Design review of a minibinder against a Bdellovibrionales four-helix bundle protein

The site on this target, a four-helix bundle protein from a Bdellovibrionales bacterium, poses a problem of mixed chemistry. Its helices present a phenylalanine and a patch of aliphatic side chains among serines, acids and bases. A binder has to cover the nonpolar surface while leaving the polar groups either a partner or access to water.

Target sequence: MKQNDSKYRFRSLDLAVEFCQQVKLLKLPIHLRDQMLRASSSVALNLAEGSGKPSPKDKKRFYSIALGSLRECQAIMRIEGIEDLKLLDLTDHLGASIYKLTLAT

Starting binder, 78 residues: MTLAERVKKLAYKISDNYDDFSEEDQKDADKVVHNLGKILVLLGVSPDAEEQIEEHLKKVNKVLEKSPKLLKIYEEVQ

This is the structural model for those sequences.
Amino acid sequence: MKQNDSKYRFRSLDLAVEFCQQVKLLKLPIHLRDQMLRASSSVALNLAEGSGKPSPKDKKRFYSIALGSLRECQAIMRIEGIEDLKLLDLTDHLGASIYKLTLAT
Amino acid sequence: MTLAERVKKLAYKISDNYDDFSEEDQKDADKVVHNLGKILVLLGVSPDAEEQIEEHLKKVNKVLEKSPKLLKIYEEVQ
């Protein structure tokens, strides 16, 4: 069932770490910056946690948390009017990757 | 090159060849790529994770030592 899951899992982690690094560069009000840093780290950490779980149900739970954390980041970006096309594209690709992981699990 | 760059290079090379591996080599590749992923995330988002990174590096090296296929790939990306 999970023919290329290893490649998708690693690619999702790679994108998540890149996103975290880009978040560190954002100019945000202190309160929102703290929230954004926590949420973006949560994406990477939950993807990594899910990748090591033997149970498909456990994997899906962690991947779903990761996706929710990404949606939180996107909401903050929308609130603050972030229009950086590279960052927006990165979150779109990351979101698609995580969503596929939740369906395949 | 940084550790993060080496981790990514190795993980992608293994993944690109994954479908051509035997079932036994695929199990070993899964272990290596998972531990490389943990290292990448720790490097990117977790301060003061040096001990955890070393633990994952040890797990990677243990698999490489017993896997001629994966060790060859490791040597090719050095």

The binder meets the site with its first two helices. All structures and outcomes here are computed predictions, not laboratory measurements. Each mutant is made from the working design, the best so far, and compared with it.

1. Y12T changes a helix 1 tyrosine that lies against target Phe10 and Asp14 and hydrogen-bonds to the latter. Computed binding goes down sharply. Threonine only grazes Phe10, and binder Ser15 and Asp16 lose hold of target Lys7. The short side chain probably cannot span the gap that tyrosine fills.

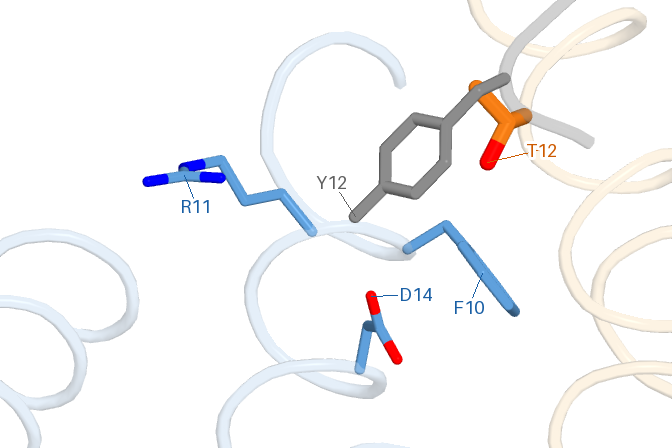
Y12T near target Phe10, Arg11 and Asp14, with the old side chain in gray, the new one in orange and target residues in blue. Throughout, dashed lines are the polar contacts of just the one model drawn; a bond that most other predictions lack is treated as absent in the text.

2. G44A adds a methyl group in helix 2, where the glycine backbone hydrogen-bonds to target Gln21 and Lys24. The mutant is superior by the score and becomes the working design. Alanine keeps only the bond to Lys24 but rests on target Val17, as binder Leu40 now does, while binder Ser15 gains a hydrogen bond to target Ser6. Better coverage of Val17 is a likely source of the gain.

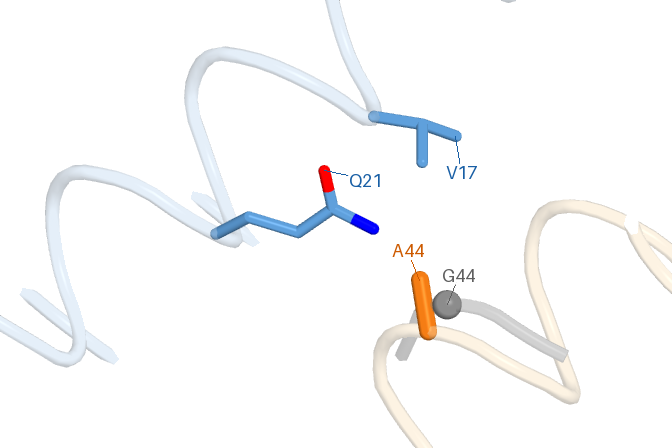
G44A beside target Val17 and Gln21.

3. H34F replaces a helix 2 histidine that hydrogen-bonds to target Ser51 and the Gly52 backbone. Computed binding holds about level, and histidine stays. Phenylalanine touches Gly52 without those bonds, and the salt bridge from binder Asp30 to target Arg9 also goes, suggesting that these polar contacts contribute little on balance.

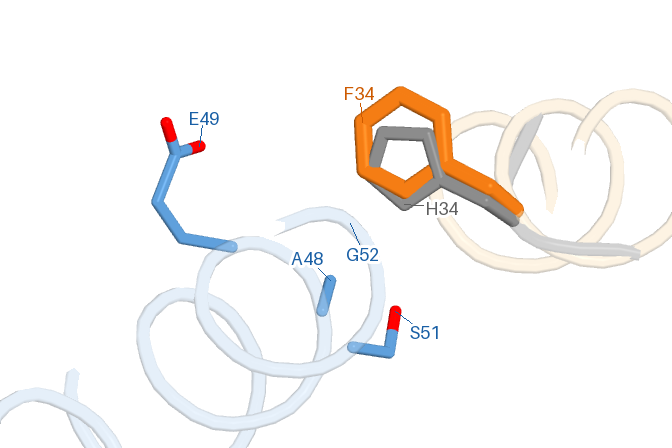
H34F with target Ala48, Glu49, Ser51 and Gly52.

4. Y12W enlarges the ring that sits against target Phe10, Arg11 and Asp14. By the score, this mutant is far inferior. Tryptophan keeps those contacts, including the Asp14 hydrogen bond, and adds target Lys7, while binder Ser15 stops packing against target Ser6. The contacts do not explain so large a drop.

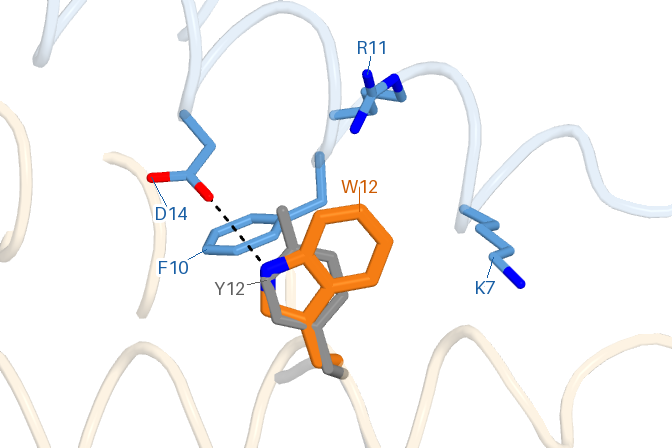
Y12W among target Lys7, Phe10, Arg11 and Asp14.

5. V41A trims a helix 2 valine nestled among target Leu13, Ala44, Leu45 and Ala48. There is little change in computed binding, and valine is retained. The new alanine reaches only target Ala44, so filling this patch completely appears unnecessary.

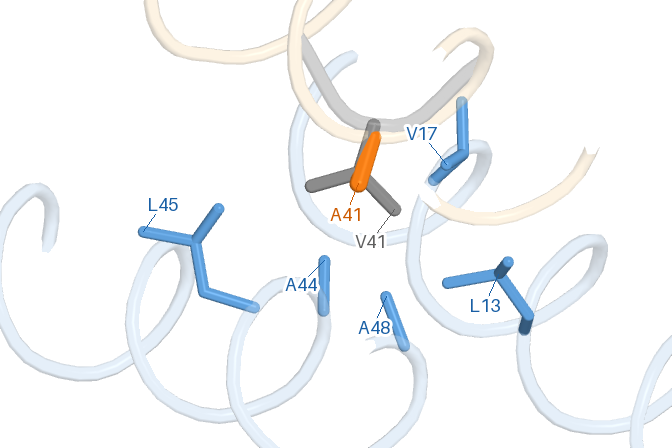
V41A facing target Leu13, Val17, Ala44, Leu45 and Ala48.

6. Y18L swaps out a helix 1 tyrosine that leans on target Ser6. The mutant is about equal by the score and is not adopted. Leucine hardly reaches Ser6, which loses contact with binder Ser15 but picks up binder Asp30 and Val33. These shifts may offset one another.

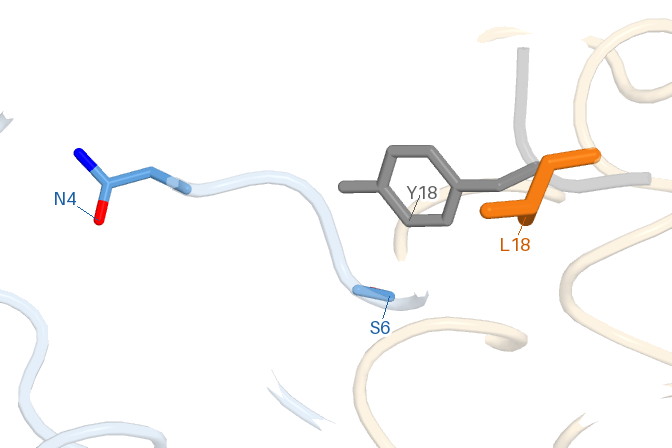
Y18L near target Asn4 and Ser6.

7. L36F puts a ring in place of a helix 2 leucine that only brushes target Phe10. Computed binding goes down. Phenylalanine makes the same marginal contact, so the interface offers no clear explanation.

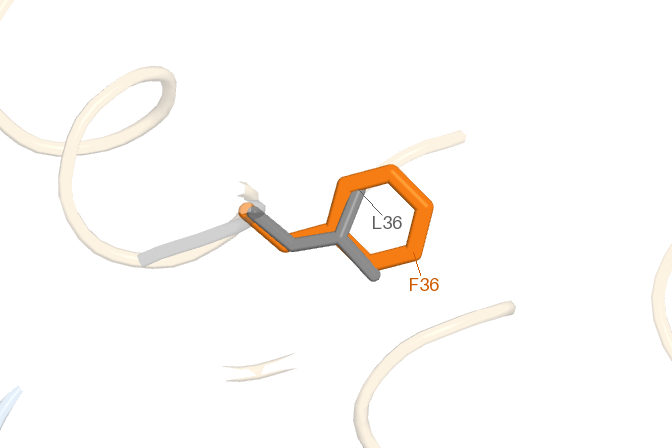
L36F, with no target residue near enough to be drawn.

8. Y12N substitutes a small amide for the tyrosine that spans target Phe10, Arg11 and Asp14. The result is a steep fall in computed binding. Asparagine scarcely meets Phe10 and misses Asp14, and binder Ser15 and Val41 lose packing too. Hydrogen-bonding ability seems of little use without tyrosine's reach and shape.

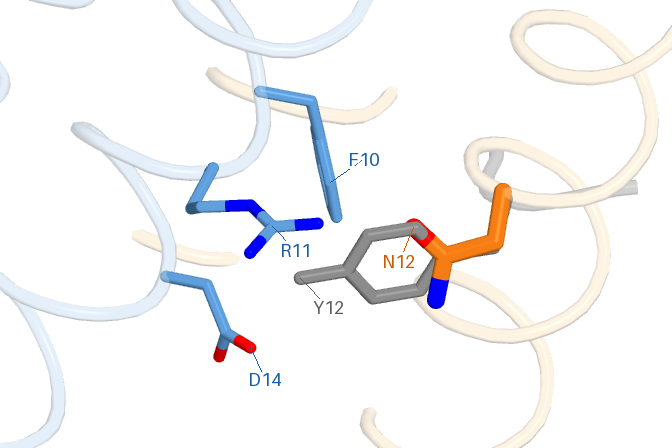
Y12N with target Phe10, Arg11 and Asp14.

9. S15T adds a methyl group to a helix 1 serine that touches target Ser6 and Lys7 and hydrogen-bonds to Ser6. Computed binding goes up, and the mutation joins G44A in the working design. Threonine touches both residues without making the hydrogen bond, which suggests that a snugger fit matters more here than that bond.

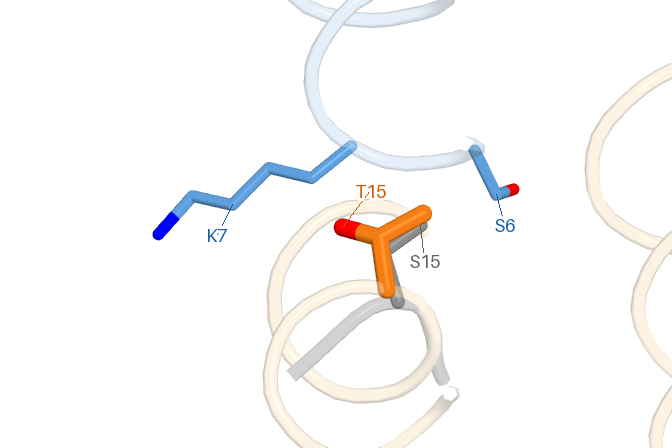
S15T beside target Ser6 and Lys7.

10. A11L enlarges a helix 1 alanine that sits against target Phe10. The mutant proves far inferior by the score. Leucine still touches Phe10, but binder Lys8 no longer packs against target Asp14, nor binder Tyr12 against target Arg11 and Asp14. The added bulk probably props the helix away from the target.

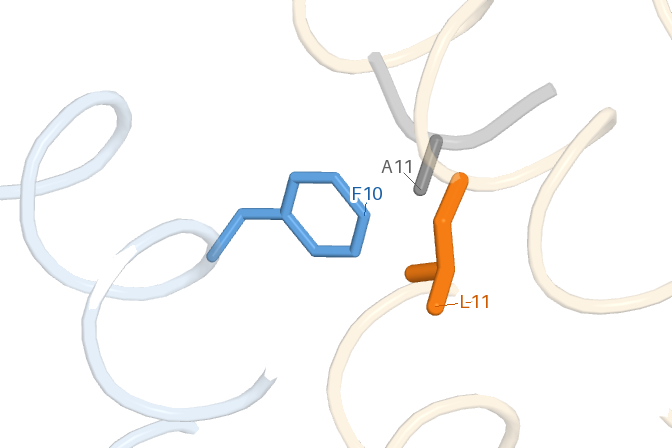
A11L next to target Phe10.

11. Y18N alters the tyrosine that now contacts target Asn4 and Ser6. Computed binding is essentially unchanged, so tyrosine remains. Asparagine hydrogen-bonds to the backbone of target Gln3 instead. Together with Y18L, this points to a permissive position facing the target's N-terminal end.

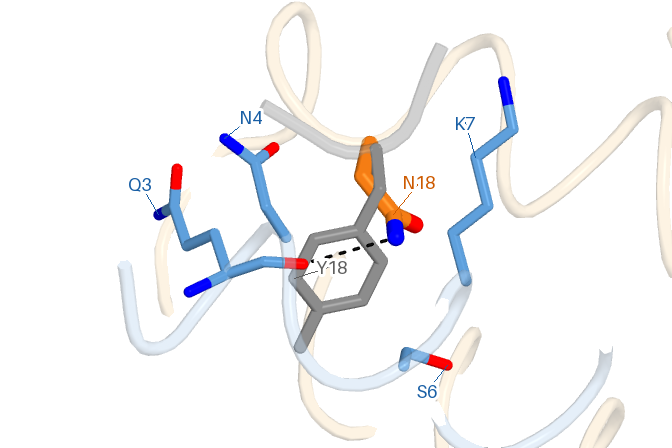
Y18N with target Gln3, Asn4, Ser6 and Lys7.

12. V41L lengthens the valine that rests on target Leu13, Ala44 and Leu45. This mutant is inferior by the score. Leucine only skims the patch, and binder Leu40, Ala44 and Val45 lose contacts with target Val17, Lys24 and Cys20, respectively. Its branch, farther from the backbone than valine's, may fit poorly and unseat this part of helix 2.

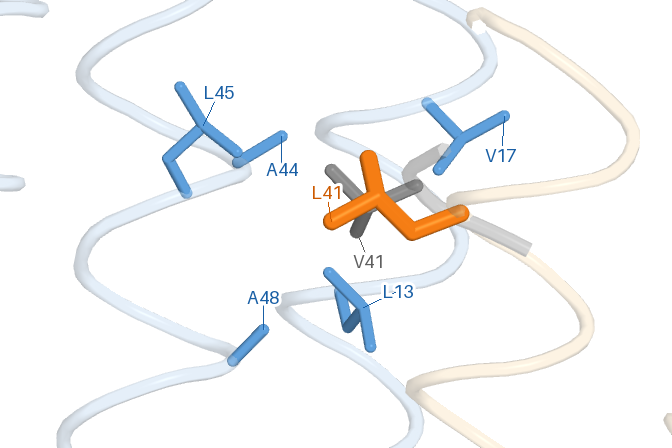
V41L facing target Leu13, Val17, Ala44, Leu45 and Ala48.

13. Y12H places a smaller ring where tyrosine contacts target Phe10, Arg11 and Asp14. Computed binding drops a long way. Histidine keeps the Phe10 contact and the Asp14 hydrogen bond but loses the packing against Arg11 and Asp14. As with tryptophan, the hydrogen bond is not enough, and tyrosine's particular geometry seems to matter.

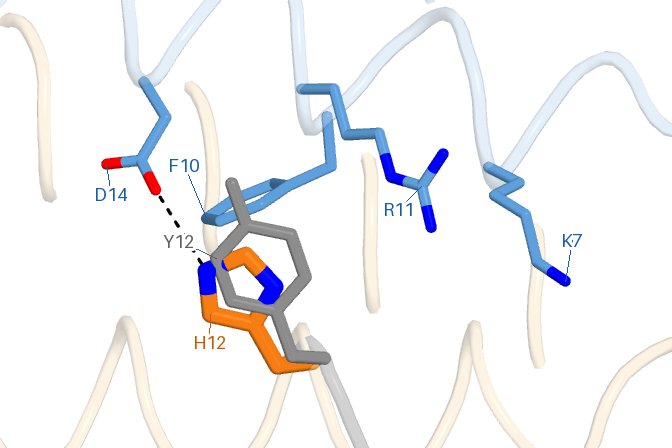
Y12H among target Lys7, Phe10, Arg11 and Asp14.

14. V33R introduces a charge at a helix 2 valine that abuts target Phe10. The score places the mutant far below the working design. Arginine leaves Phe10, hydrogen-bonds to target Ser6 and lies close to target Arg9, while binder Thr15 loses its packing and Asp16 its salt bridge to target Lys7. Charge repulsion and lost nonpolar contact probably both contribute.

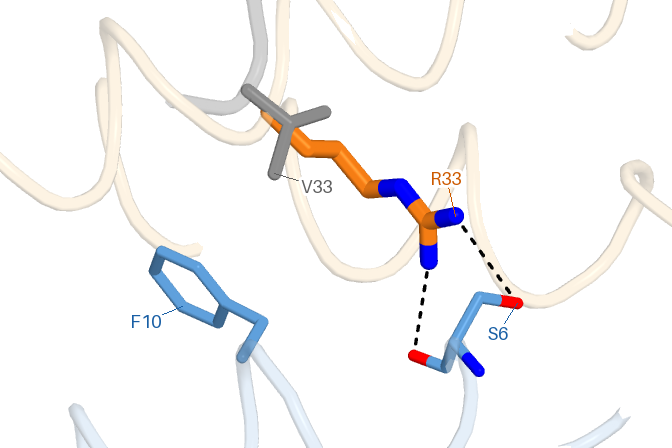
V33R near target Ser6 and Phe10.

15. V41N sets an amide where valine meets target Leu13, Ala44 and Leu45. Computed binding goes down heavily. Asparagine touches only target Ala44, and binder Val45 loses target Leu45. Because alanine is tolerated with equally sparse contact, the likely cost is placing a polar group against nonpolar surface.

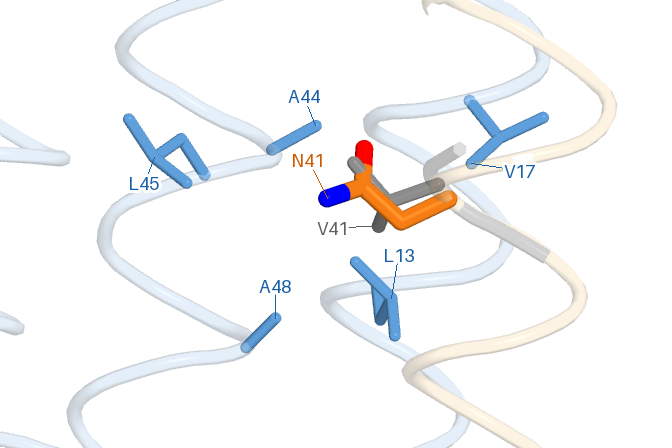
V41N with target Leu13, Val17, Ala44, Leu45 and Ala48.

16. A44I enlarges the binder alanine that covers target Val17 and bonds through its backbone to target Lys24. The two designs are comparable by the score, and alanine is kept. Isoleucine preserves both contacts and adds target Gln21, so a methyl group apparently captures the available benefit.

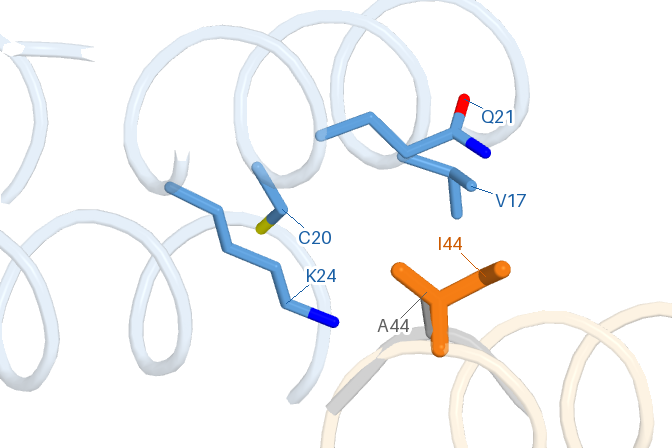
A44I beside target Val17, Cys20, Gln21 and Lys24.

17. V41M brings an unbranched chain to the valine's place against target Leu13, Ala44 and Leu45. Computed binding hardly moves, and valine again stays. Methionine trades Leu13 for target Ala48, and binder Val45 loses target Leu45. Flexibility may let it settle where leucine cannot.

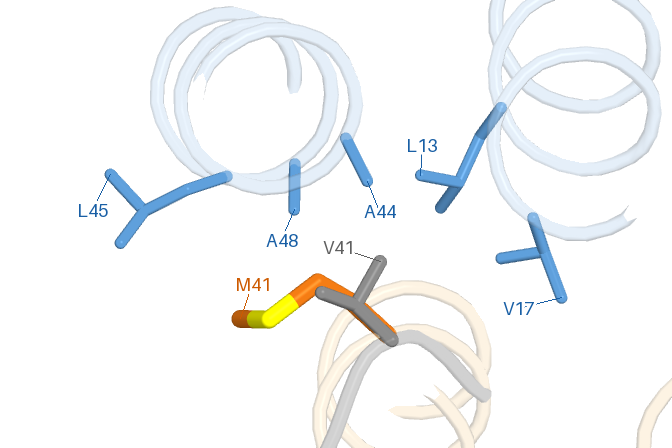
V41M facing target Leu13, Val17, Ala44, Leu45 and Ala48.

18. D19A removes a helix 1 carboxylate in faint contact with target Lys2. The score shows a near tie, leaving the working design as it is. Alanine merely grazes target Gln3, consistent with a position on the fringe of the interface.

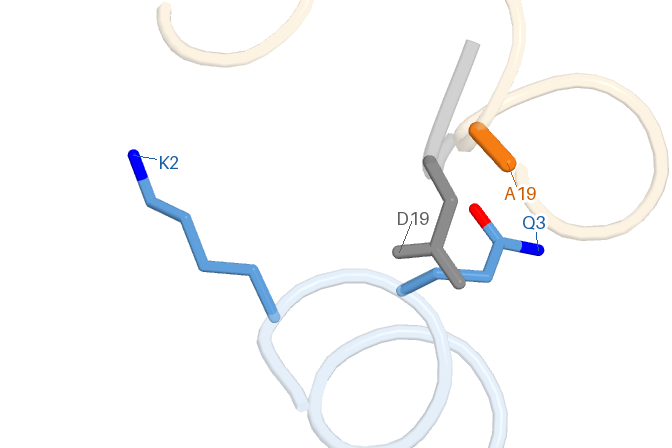
D19A near target Lys2 and Gln3.

19. V45I extends a helix 2 valine seated against target Cys20, Ser41 and Leu45. Computed binding stays about the same, and the mutation is not carried forward. Isoleucine touches the same residues, so its extra carbon seems to find nothing new to cover.

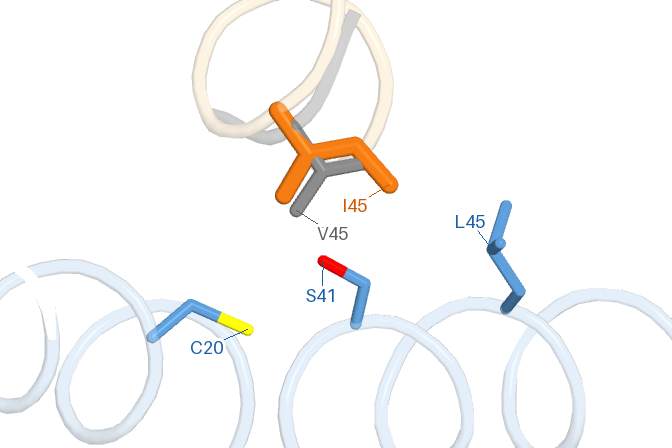
V45I with target Cys20, Ser41 and Leu45.

The best design overall is G44A/S15T. It is far superior to the starting binder by the score, and its interface is predicted with confidence.

Final binder: MTLAERVKKLAYKITDNYDDFSEEDQKDADKVVHNLGKILVLLAVSPDAEEQIEEHLKKVNKVLEKSPKLLKIYEEVQ

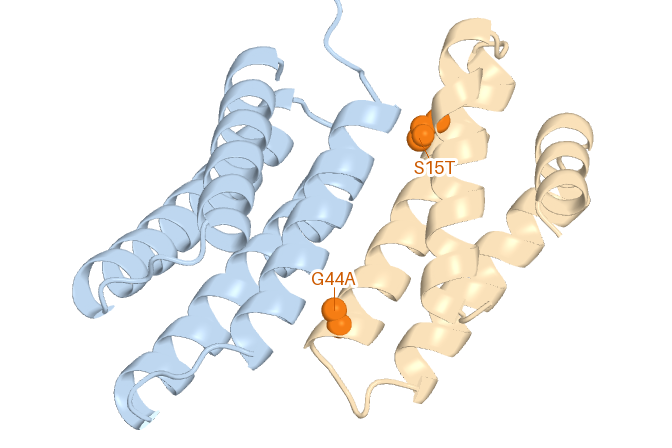
The final complex, with the target in pale blue, the binder in pale orange and the changed side chains, binder Thr15 and Ala44, as orange spheres.

The predictions favor a binder that fits closely around target Phe10 and Asp14. On helix 1, that means tyrosine at position 12, for which threonine, asparagine, histidine and tryptophan are all poor substitutes, along with a small alanine at 11 and threonine over serine at 15. Binder Lys8 and Asp16 form modelled salt bridges to target Asp14 and Lys7, though no mutant tests them directly.

On helix 2, the predictions favor nonpolar side chains: valine at 33 against target Phe10; valine, alanine or methionine at 41 against target Ala44; alanine or isoleucine at 44 over target Val17; and valine or isoleucine at 45 by target Cys20 and Leu45. Binder positions 18, 19 and 34 tolerate the substitutions tried. The changes to avoid, as modelled, are added bulk at 11, arginine at 33, phenylalanine at 36, and leucine or a polar amide at 41.